# Substitutions in a minibinder against a RelE/ParE family toxin

The surface covered by this binder combines a beta strand with neighbouring helices, where aromatic and aliphatic side chains lie among charged and polar ones. It belongs to a RelE/ParE family toxin from a type II toxin-antitoxin system. All structures and binding effects described here are computed, and only experiments could confirm them.

Target sequence: MYELKFDKNAADFLNKLEKEDKERIWDKLQQCKLNPFHFLEHLEDIEGFKLRVGDYRVVVDVDRTNNILHILKIGHRKNIYEN

Starting binder, 71 residues: QIRVDPNVSSQYQLRLNDDGTVTLKRKDGKEVLITEPAKTAKELKEALTRVLRKNGFSDIDIAIIKTGVSQ

The two are predicted to dock like this:
């Protein structure tokens, strides 16, 4: 089972969300810990993965060596592509 | 040896105390002392979970706070 580690900006974005959206993202992240490649999609132009949760996207780096899911960015689907 | 990143989020800061305990500082200035000294990062994360749950923190906040603990 993977451990979650949050980048500071991802944590801050998550803390600003309405309770319902925060919980939906949290629940999906718990599912990812058990089976990450079932839910994660490769990013098209760069190294890394994304997780879709309603109107939100989560950018994830998978560290298979240490079993860590690094949560790099959380944003609305329109804003997440502004890397 | 345990390392603590003081800047886990804008809402929380961690500090490793001289006696091996940890202080969590909230944005409002209020502090929570994790009184269970720990020798490993695993032990500290377990102590954080127990103490913060008793103090009404959500599992989301606890997971964010635990990000600041490393070996």
């Amino acid at each position: 089972m993977y451990e979650l580690k949050f980048d500071k900006n991802a944590a801050d974005f998550l803390n600003k969300l309405e309770k319902e959206d925060k919980e939906r993202i949290w629940d999906k992240l718990q599912q990812c810990k058990l089976n990450p490649f079932h839910f994660l999609e490769h990013l098209e132009d760069i190294e890394g993965f994304k997780l879709r949760v309603g109107d939100y996207r989560v950018v994830v780096d998978v560290d298979r060596t240490n079993n860590i899911l690094h949560i790099l960015k959380i944003g609305h689907r329109k804003n997440i592509y502004e890397n | 040896q345990i390392r603590v990143d003081p800047n886990v989020s804008s809402q929380y800061q961690l500090r490793l105390n001289d006696d091996g305990t940890v202080t969590l500082k909230r944005k409002d200035g209020k502090e929570v002392l994790i009184t269970e000294p720990a020798k490993t990062a695993k032990e500290l994360k377990e102590a954080l979970t127990r103490v913060l749950r008793k103090n009404g923190f959500s599992d989301i906040d606890i997971a964010i706070i635990k990000t600041g603990v490393s070996q």

The binder's second helix lays D59, I60, A63 and I64 over a patch formed by target F6, A11, L14, K22 and W26, while binder T67 and V69 meet the strand. Binder S10 reaches target K8 and D12 from a loop, and K45 in the first helix pairs with target E3. Each mutant is made from the running best and compared with it, and its substitutions carry forward only if the prediction improves.

Mutant 1. K45R changes the first-helix lysine that forms a salt bridge with target E3 and lies near the like charge of target K5. Predicted affinity is lower. Arginine keeps the salt bridge and is no longer close to K5, so the contacts do not explain the loss.

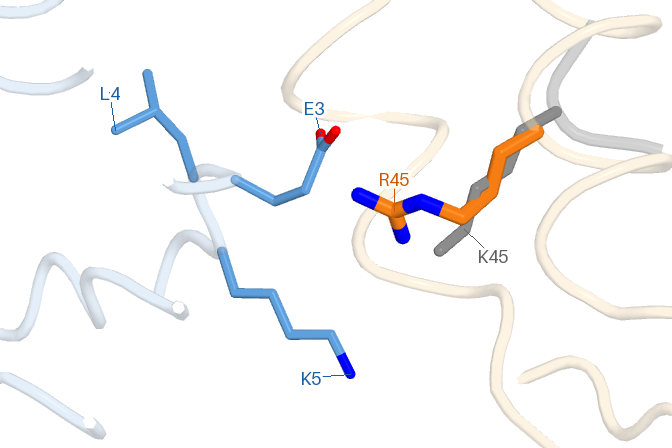
K45R beside target E3, L4 and K5, with the old side chain in gray, the new one in orange and target residues in blue. In every panel, a dashed line is a polar contact in that particular model; the text follows the consensus of the predictions, so the two can differ.

Mutant 2. D61N alters a second-helix residue that grazes target N15, and V69E alters a loop residue with a backbone hydrogen bond to target K5. The result is a large predicted loss. The binder can no longer be placed reliably on the target, and either substitution could be responsible.

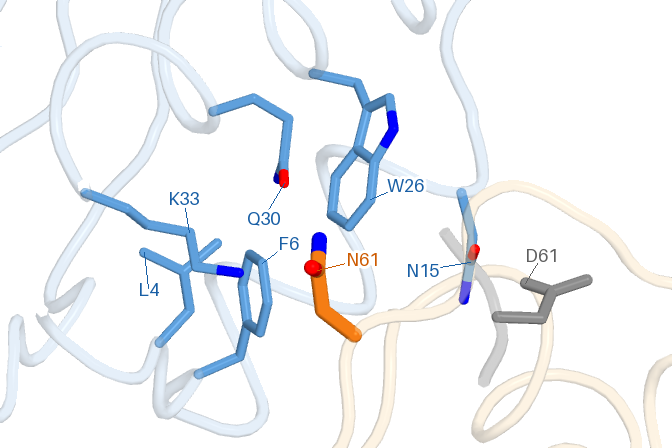
D61N overlaid on the earlier pose, with target residues including F6, N15 and W26.

Mutant 3. S10K replaces the loop serine that hydrogen bonds to target K8 and D12 and also makes a backbone hydrogen bond to D12. Predicted binding is sharply reduced, with no dependable bound structure. Lysine may give up the serine's short-range bonds with nothing else in the loop to compensate.

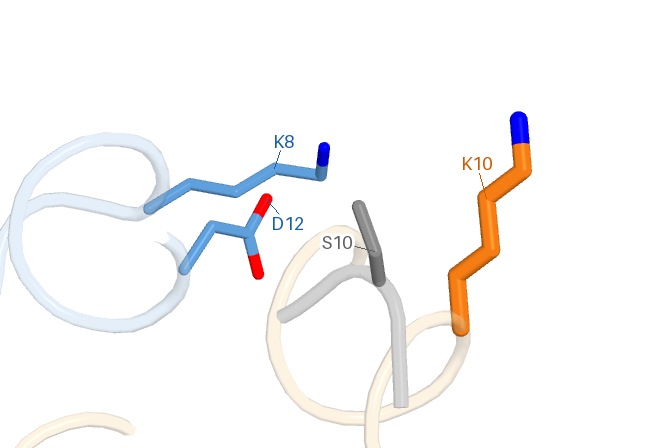
S10K overlaid on the earlier pose, beside target K8 and D12.

Mutant 4. I60M changes the second-helix isoleucine that rests against target L14, K22 and W26. The modelled interface improves, making this the running best. Methionine touches the same residues, and its flexible, unbranched chain may settle among them more easily in this design.

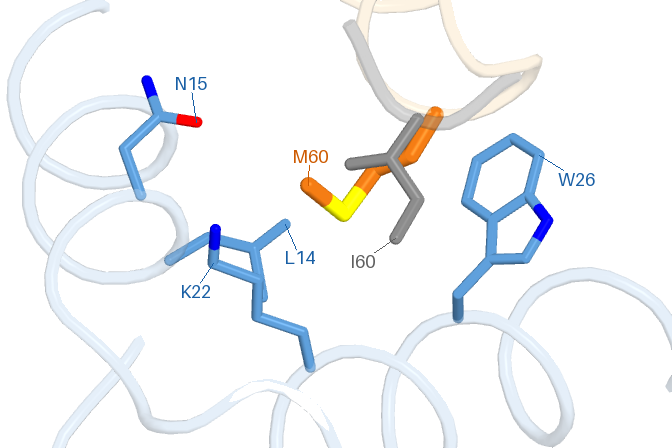
I60M among target L14, N15, K22 and W26.

Mutant 5. T67S removes a methyl group from the second-helix residue that lies against target K5 and F6 and hydrogen bonds to the F6 backbone. Predicted affinity is higher, and S67 is kept. Serine preserves those contacts, while binder K45 is no longer close to target K5. The smaller side chain may allow a shift that eases this repulsion.

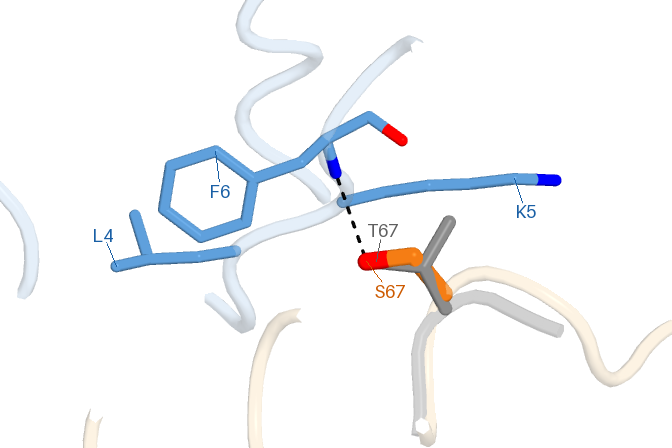
T67S next to target L4, K5 and F6.

Mutant 6. A63E puts a charged side chain in place of the second-helix alanine that touches target W26. Predicted binding is essentially unchanged, so alanine stays. Glutamate also leans on W26 but finds no charged partner, which may be why it adds nothing.

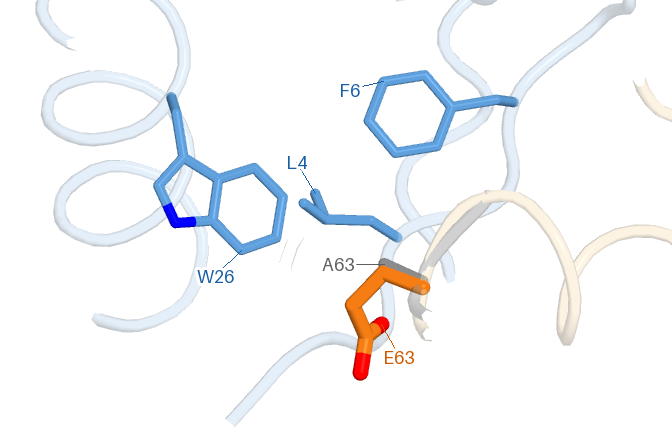
A63E with target L4, F6 and W26.

Mutant 7. I64S swaps the second-helix isoleucine lying against target F6 and A11 for a small polar residue. The modelled interface deteriorates severely, leaving no trustworthy binding arrangement. Serine probably cannot cover the nonpolar surface that isoleucine buries.

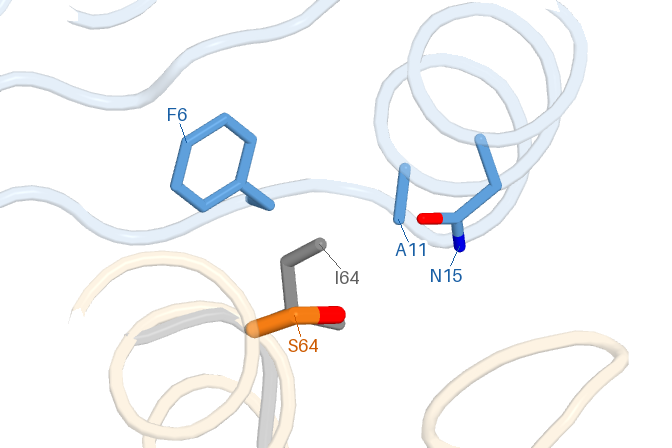
I64S overlaid on the earlier pose, with target F6, A11 and N15.

Mutant 8. M60N replaces the methionine nestled among target L14, K22 and W26. Predicted affinity is far lower. No reliable complex emerges, plausibly because a short polar amide is a poor partner for a leucine, a tryptophan ring and the hydrocarbon stem of a lysine.

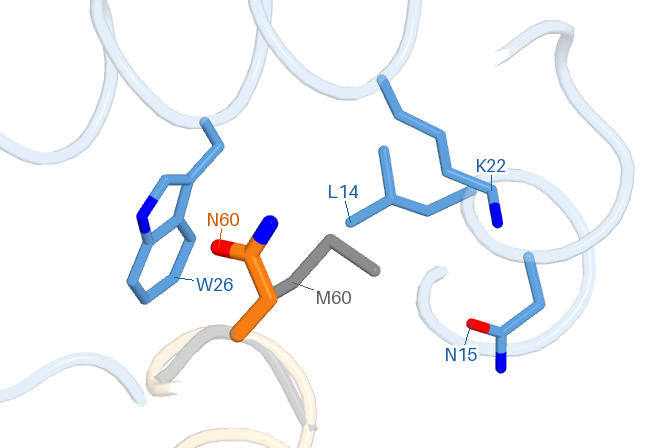
M60N overlaid on the earlier pose, among target L14, N15, K22 and W26.

Mutant 9. E36D and K39R change loop residues with no lasting target contact, while M60I restores isoleucine at the site touching target L14, K22 and W26. Together they give a predicted gain, and all three carry forward. I60 contacts K22 and W26, and binder D59 regains its contact with W26. Since methionine was favored earlier, the preference at position 60 may depend on its surroundings, or the loop substitutions may help indirectly.

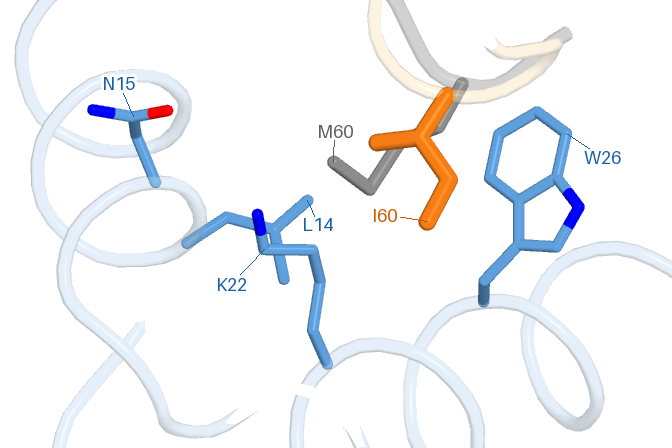
M60I with target L14, N15, K22 and W26.

Mutant 10. I60V shortens the side chain touching target K22 and W26 by one carbon. Predicted binding is reduced. Valine meets target L14 and W26 but misses K22, suggesting that it is too small to fill the site as well.

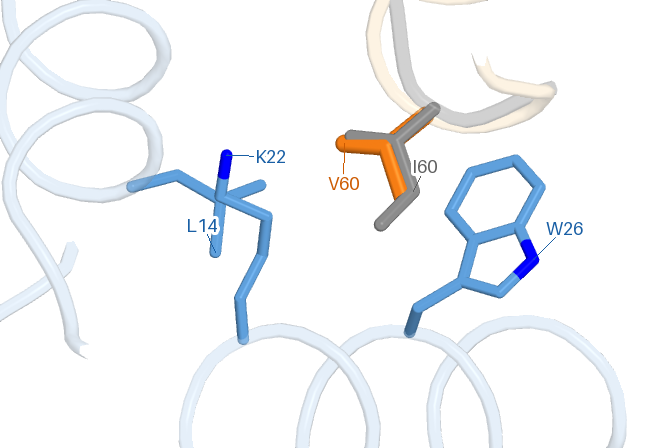
I60V beside target L14, K22 and W26.

Mutant 11. S9N and S10R change adjacent loop serines: S9 only brushes target K8, A11 and D12, whereas S10 hydrogen bonds to K8 and D12. Predicted binding is improved, and the pair joins the running best. N9 sits against A11 and D12 and hydrogen bonds to target D12 and N15. R10 loses the serine's side-chain bonds but lies against D12 and retains the backbone bond. Elsewhere, binder D5 gains a salt bridge with K8, binder N7 a backbone hydrogen bond to K8, and binder D61 a hydrogen bond to N15. This wider polar network probably explains the gain, though neither substitution can be credited alone.

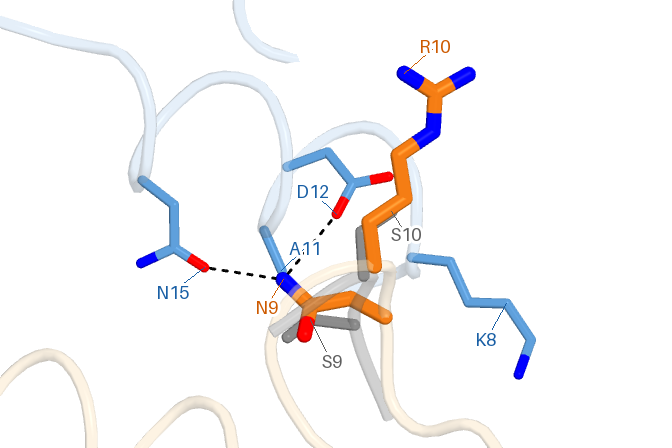
S9N and S10R with target K8, A11, D12 and N15.

Mutant 12. N7Y changes the loop residue with a backbone bond to target K8. It comes with I60V, at a site now touching target L14, K22 and W26, and A63M, also against W26. A large predicted loss follows, and the binder's placement becomes uncertain. Valine was already unfavorable alone, and the two bulkier replacements may add to the cost.

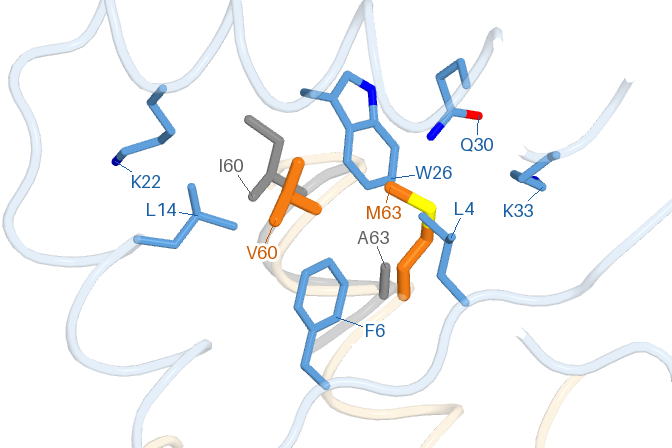
I60V and A63M overlaid on the earlier pose, with target residues including F6, L14, K22 and W26.

Mutant 13. R10K alters the loop arginine lying against target D12, and D61G removes the second-helix side chain bonded to target N15. Predicted affinity is much lower, with no credible bound model. Glycine cannot make that side-chain bond and may loosen the helix, while lysine may be a poor stand-in for arginine despite sharing its charge.

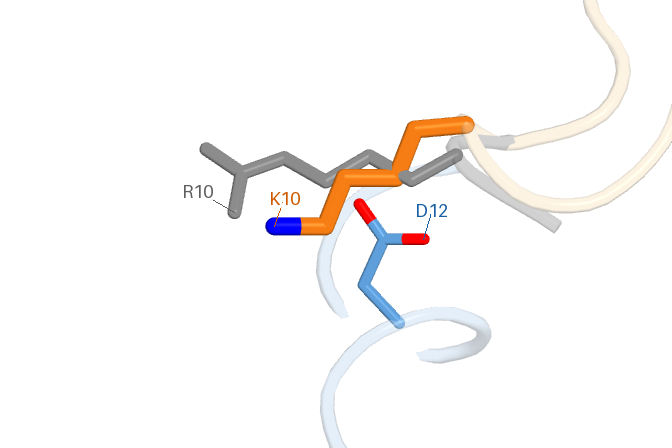
R10K overlaid on the earlier pose, next to target D12.

Mutant 14. N9G removes the loop side chain that touches target A11 and bonds to D12 and N15, while Q11H changes a loop residue that only skims D12 and N15. The modelled interface deteriorates greatly, and its geometry is no longer reliable. Losing the asparagine's hydrogen bonds is a plausible cause, although the histidine could contribute.

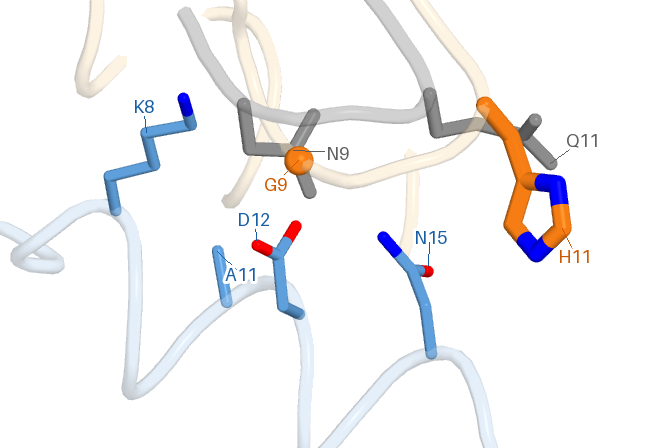
N9G and Q11H with target K8, A11, D12 and N15.

Mutant 15. N7D adds a negative charge at the loop position with a backbone bond to target K8, and D59E lengthens a second-helix residue resting on target W26. Predicted binding is strongly reduced. No well-defined complex remains, and the earlier contacts do not explain why such modest changes cost so much.

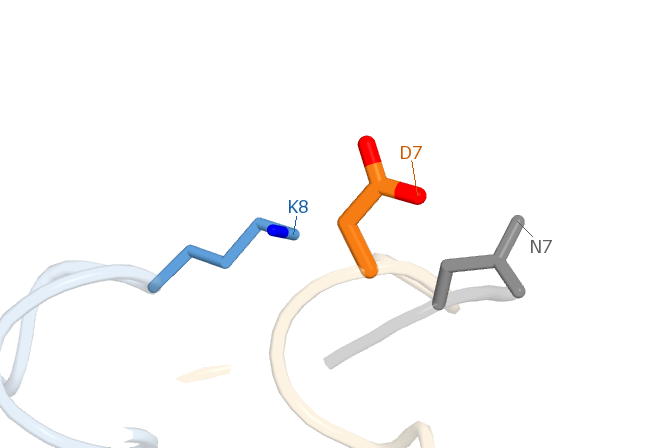
N7D beside target K8.

Mutant 16. R10K, D61E and S67D change the residues that contact, respectively, target D12, target N15, and the strand at target K5 and F6. The predicted loss is large, with no convincing placement of the binder. Unlike serine, a charged aspartate side chain cannot donate a hydrogen bond and may fit poorly against the strand, but its effect cannot be separated from the other two.

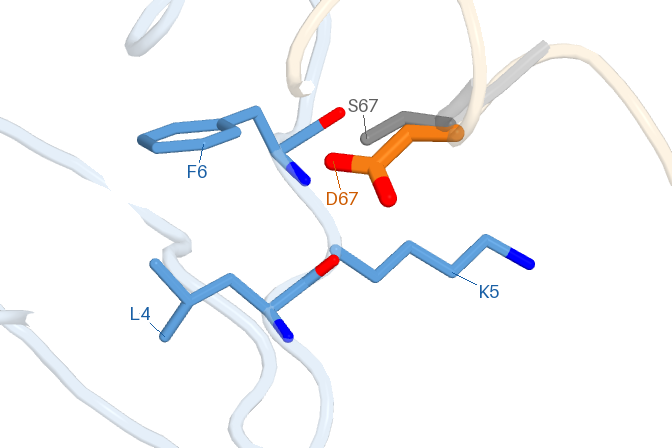
S67D overlaid on the earlier pose, beside target L4, K5 and F6.

Mutant 17. D5S replaces the loop aspartate paired with target K8, V8I enlarges a loop residue that only grazes that lysine, and I60M changes the contact with target L14, K22 and W26. Predicted affinity is far lower. Binder I8 and M60 keep their predecessors' contacts, but S5 has no stable partner and binder N7 loses its backbone bond to K8. The weakened hold on K8 is the likeliest explanation, though no substitution is isolated here.

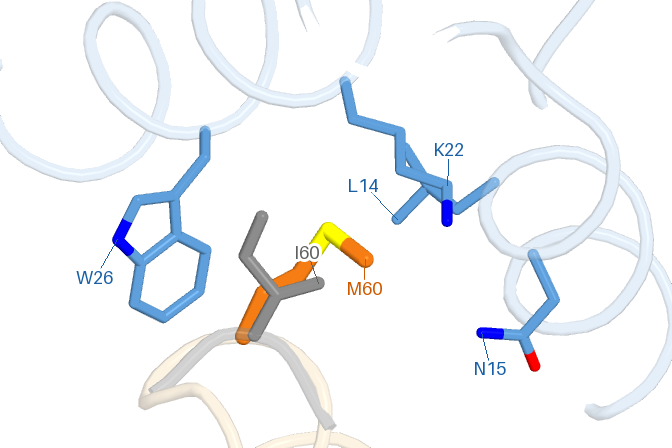
I60M surrounded by target L14, N15, K22 and W26.

Mutant 18. A63M, now on its own, enlarges the alanine against target W26. The modelled interface deteriorates badly, and no clear binding mode is found. This substitution could therefore account for much of the loss in mutant 12. Size alone is not a sufficient explanation, since glutamate was tolerated here in an earlier design.

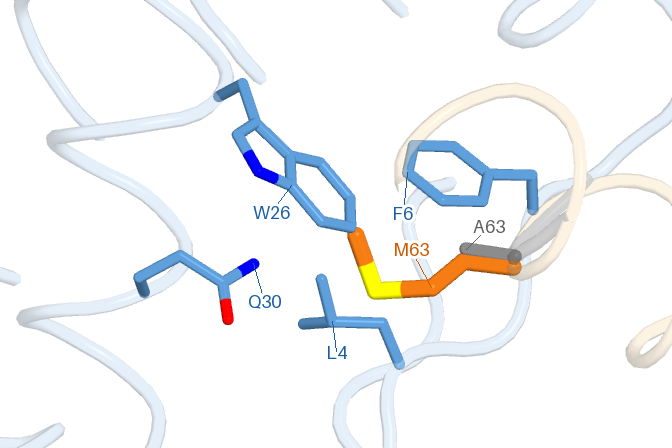
A63M overlaid on the earlier pose, with target L4, F6, W26 and Q30.

Mutant 19. I64V trims one carbon from the side chain against target F6 and A11. Predicted binding is greatly reduced, and the bound position is again uncertain. With both serine and valine disfavored, the site appears to need isoleucine's full nonpolar reach.

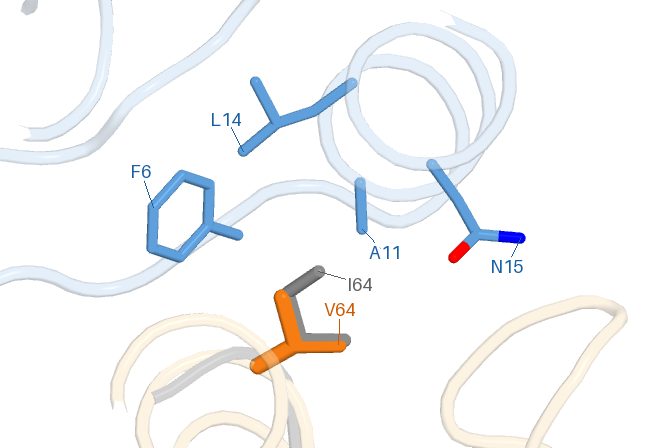
I64V overlaid on the earlier pose, with target F6, A11, L14 and N15.

The best design overall is mutant 11, which carries S9N, S10R, E36D, K39R and T67S, with position 60 back at its original isoleucine. Its predicted binding is far better than that of the starting design, and its interface is modelled with confidence.

Final sequence: QIRVDPNVNRQYQLRLNDDGTVTLKRKDGKEVLITDPARTAKELKEALTRVLRKNGFSDIDIAIIKSGVSQ

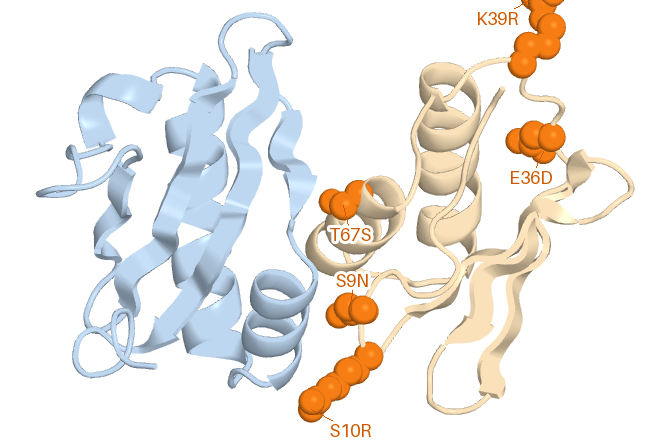
The whole final complex, with the target in pale blue, the binder in pale orange and side chains that differ from the start as orange spheres.

For this target, the predictions favor a closely fitted nonpolar face on the binder's second helix. Position 64 does best with isoleucine against target F6 and A11, and position 60 wants isoleucine or methionine against target L14, K22 and W26. Binder D59 and A63 complete the cover over W26, while a small hydroxyl side chain at 67 bonds to the target's F6 backbone.

Around that core, they favor a polar network: binder D5 and N7 holding target K8, binder N9 and R10 on target D12, binder N9 and D61 bonding to target N15, and binder K45 paired with target E3. They argue against smaller or polar residues at binder positions 60 and 64, methionine at 63, lysine at 10 and arginine at 45. Combined substitutions that disturb the polar network also bring large predicted losses, even when they look conservative.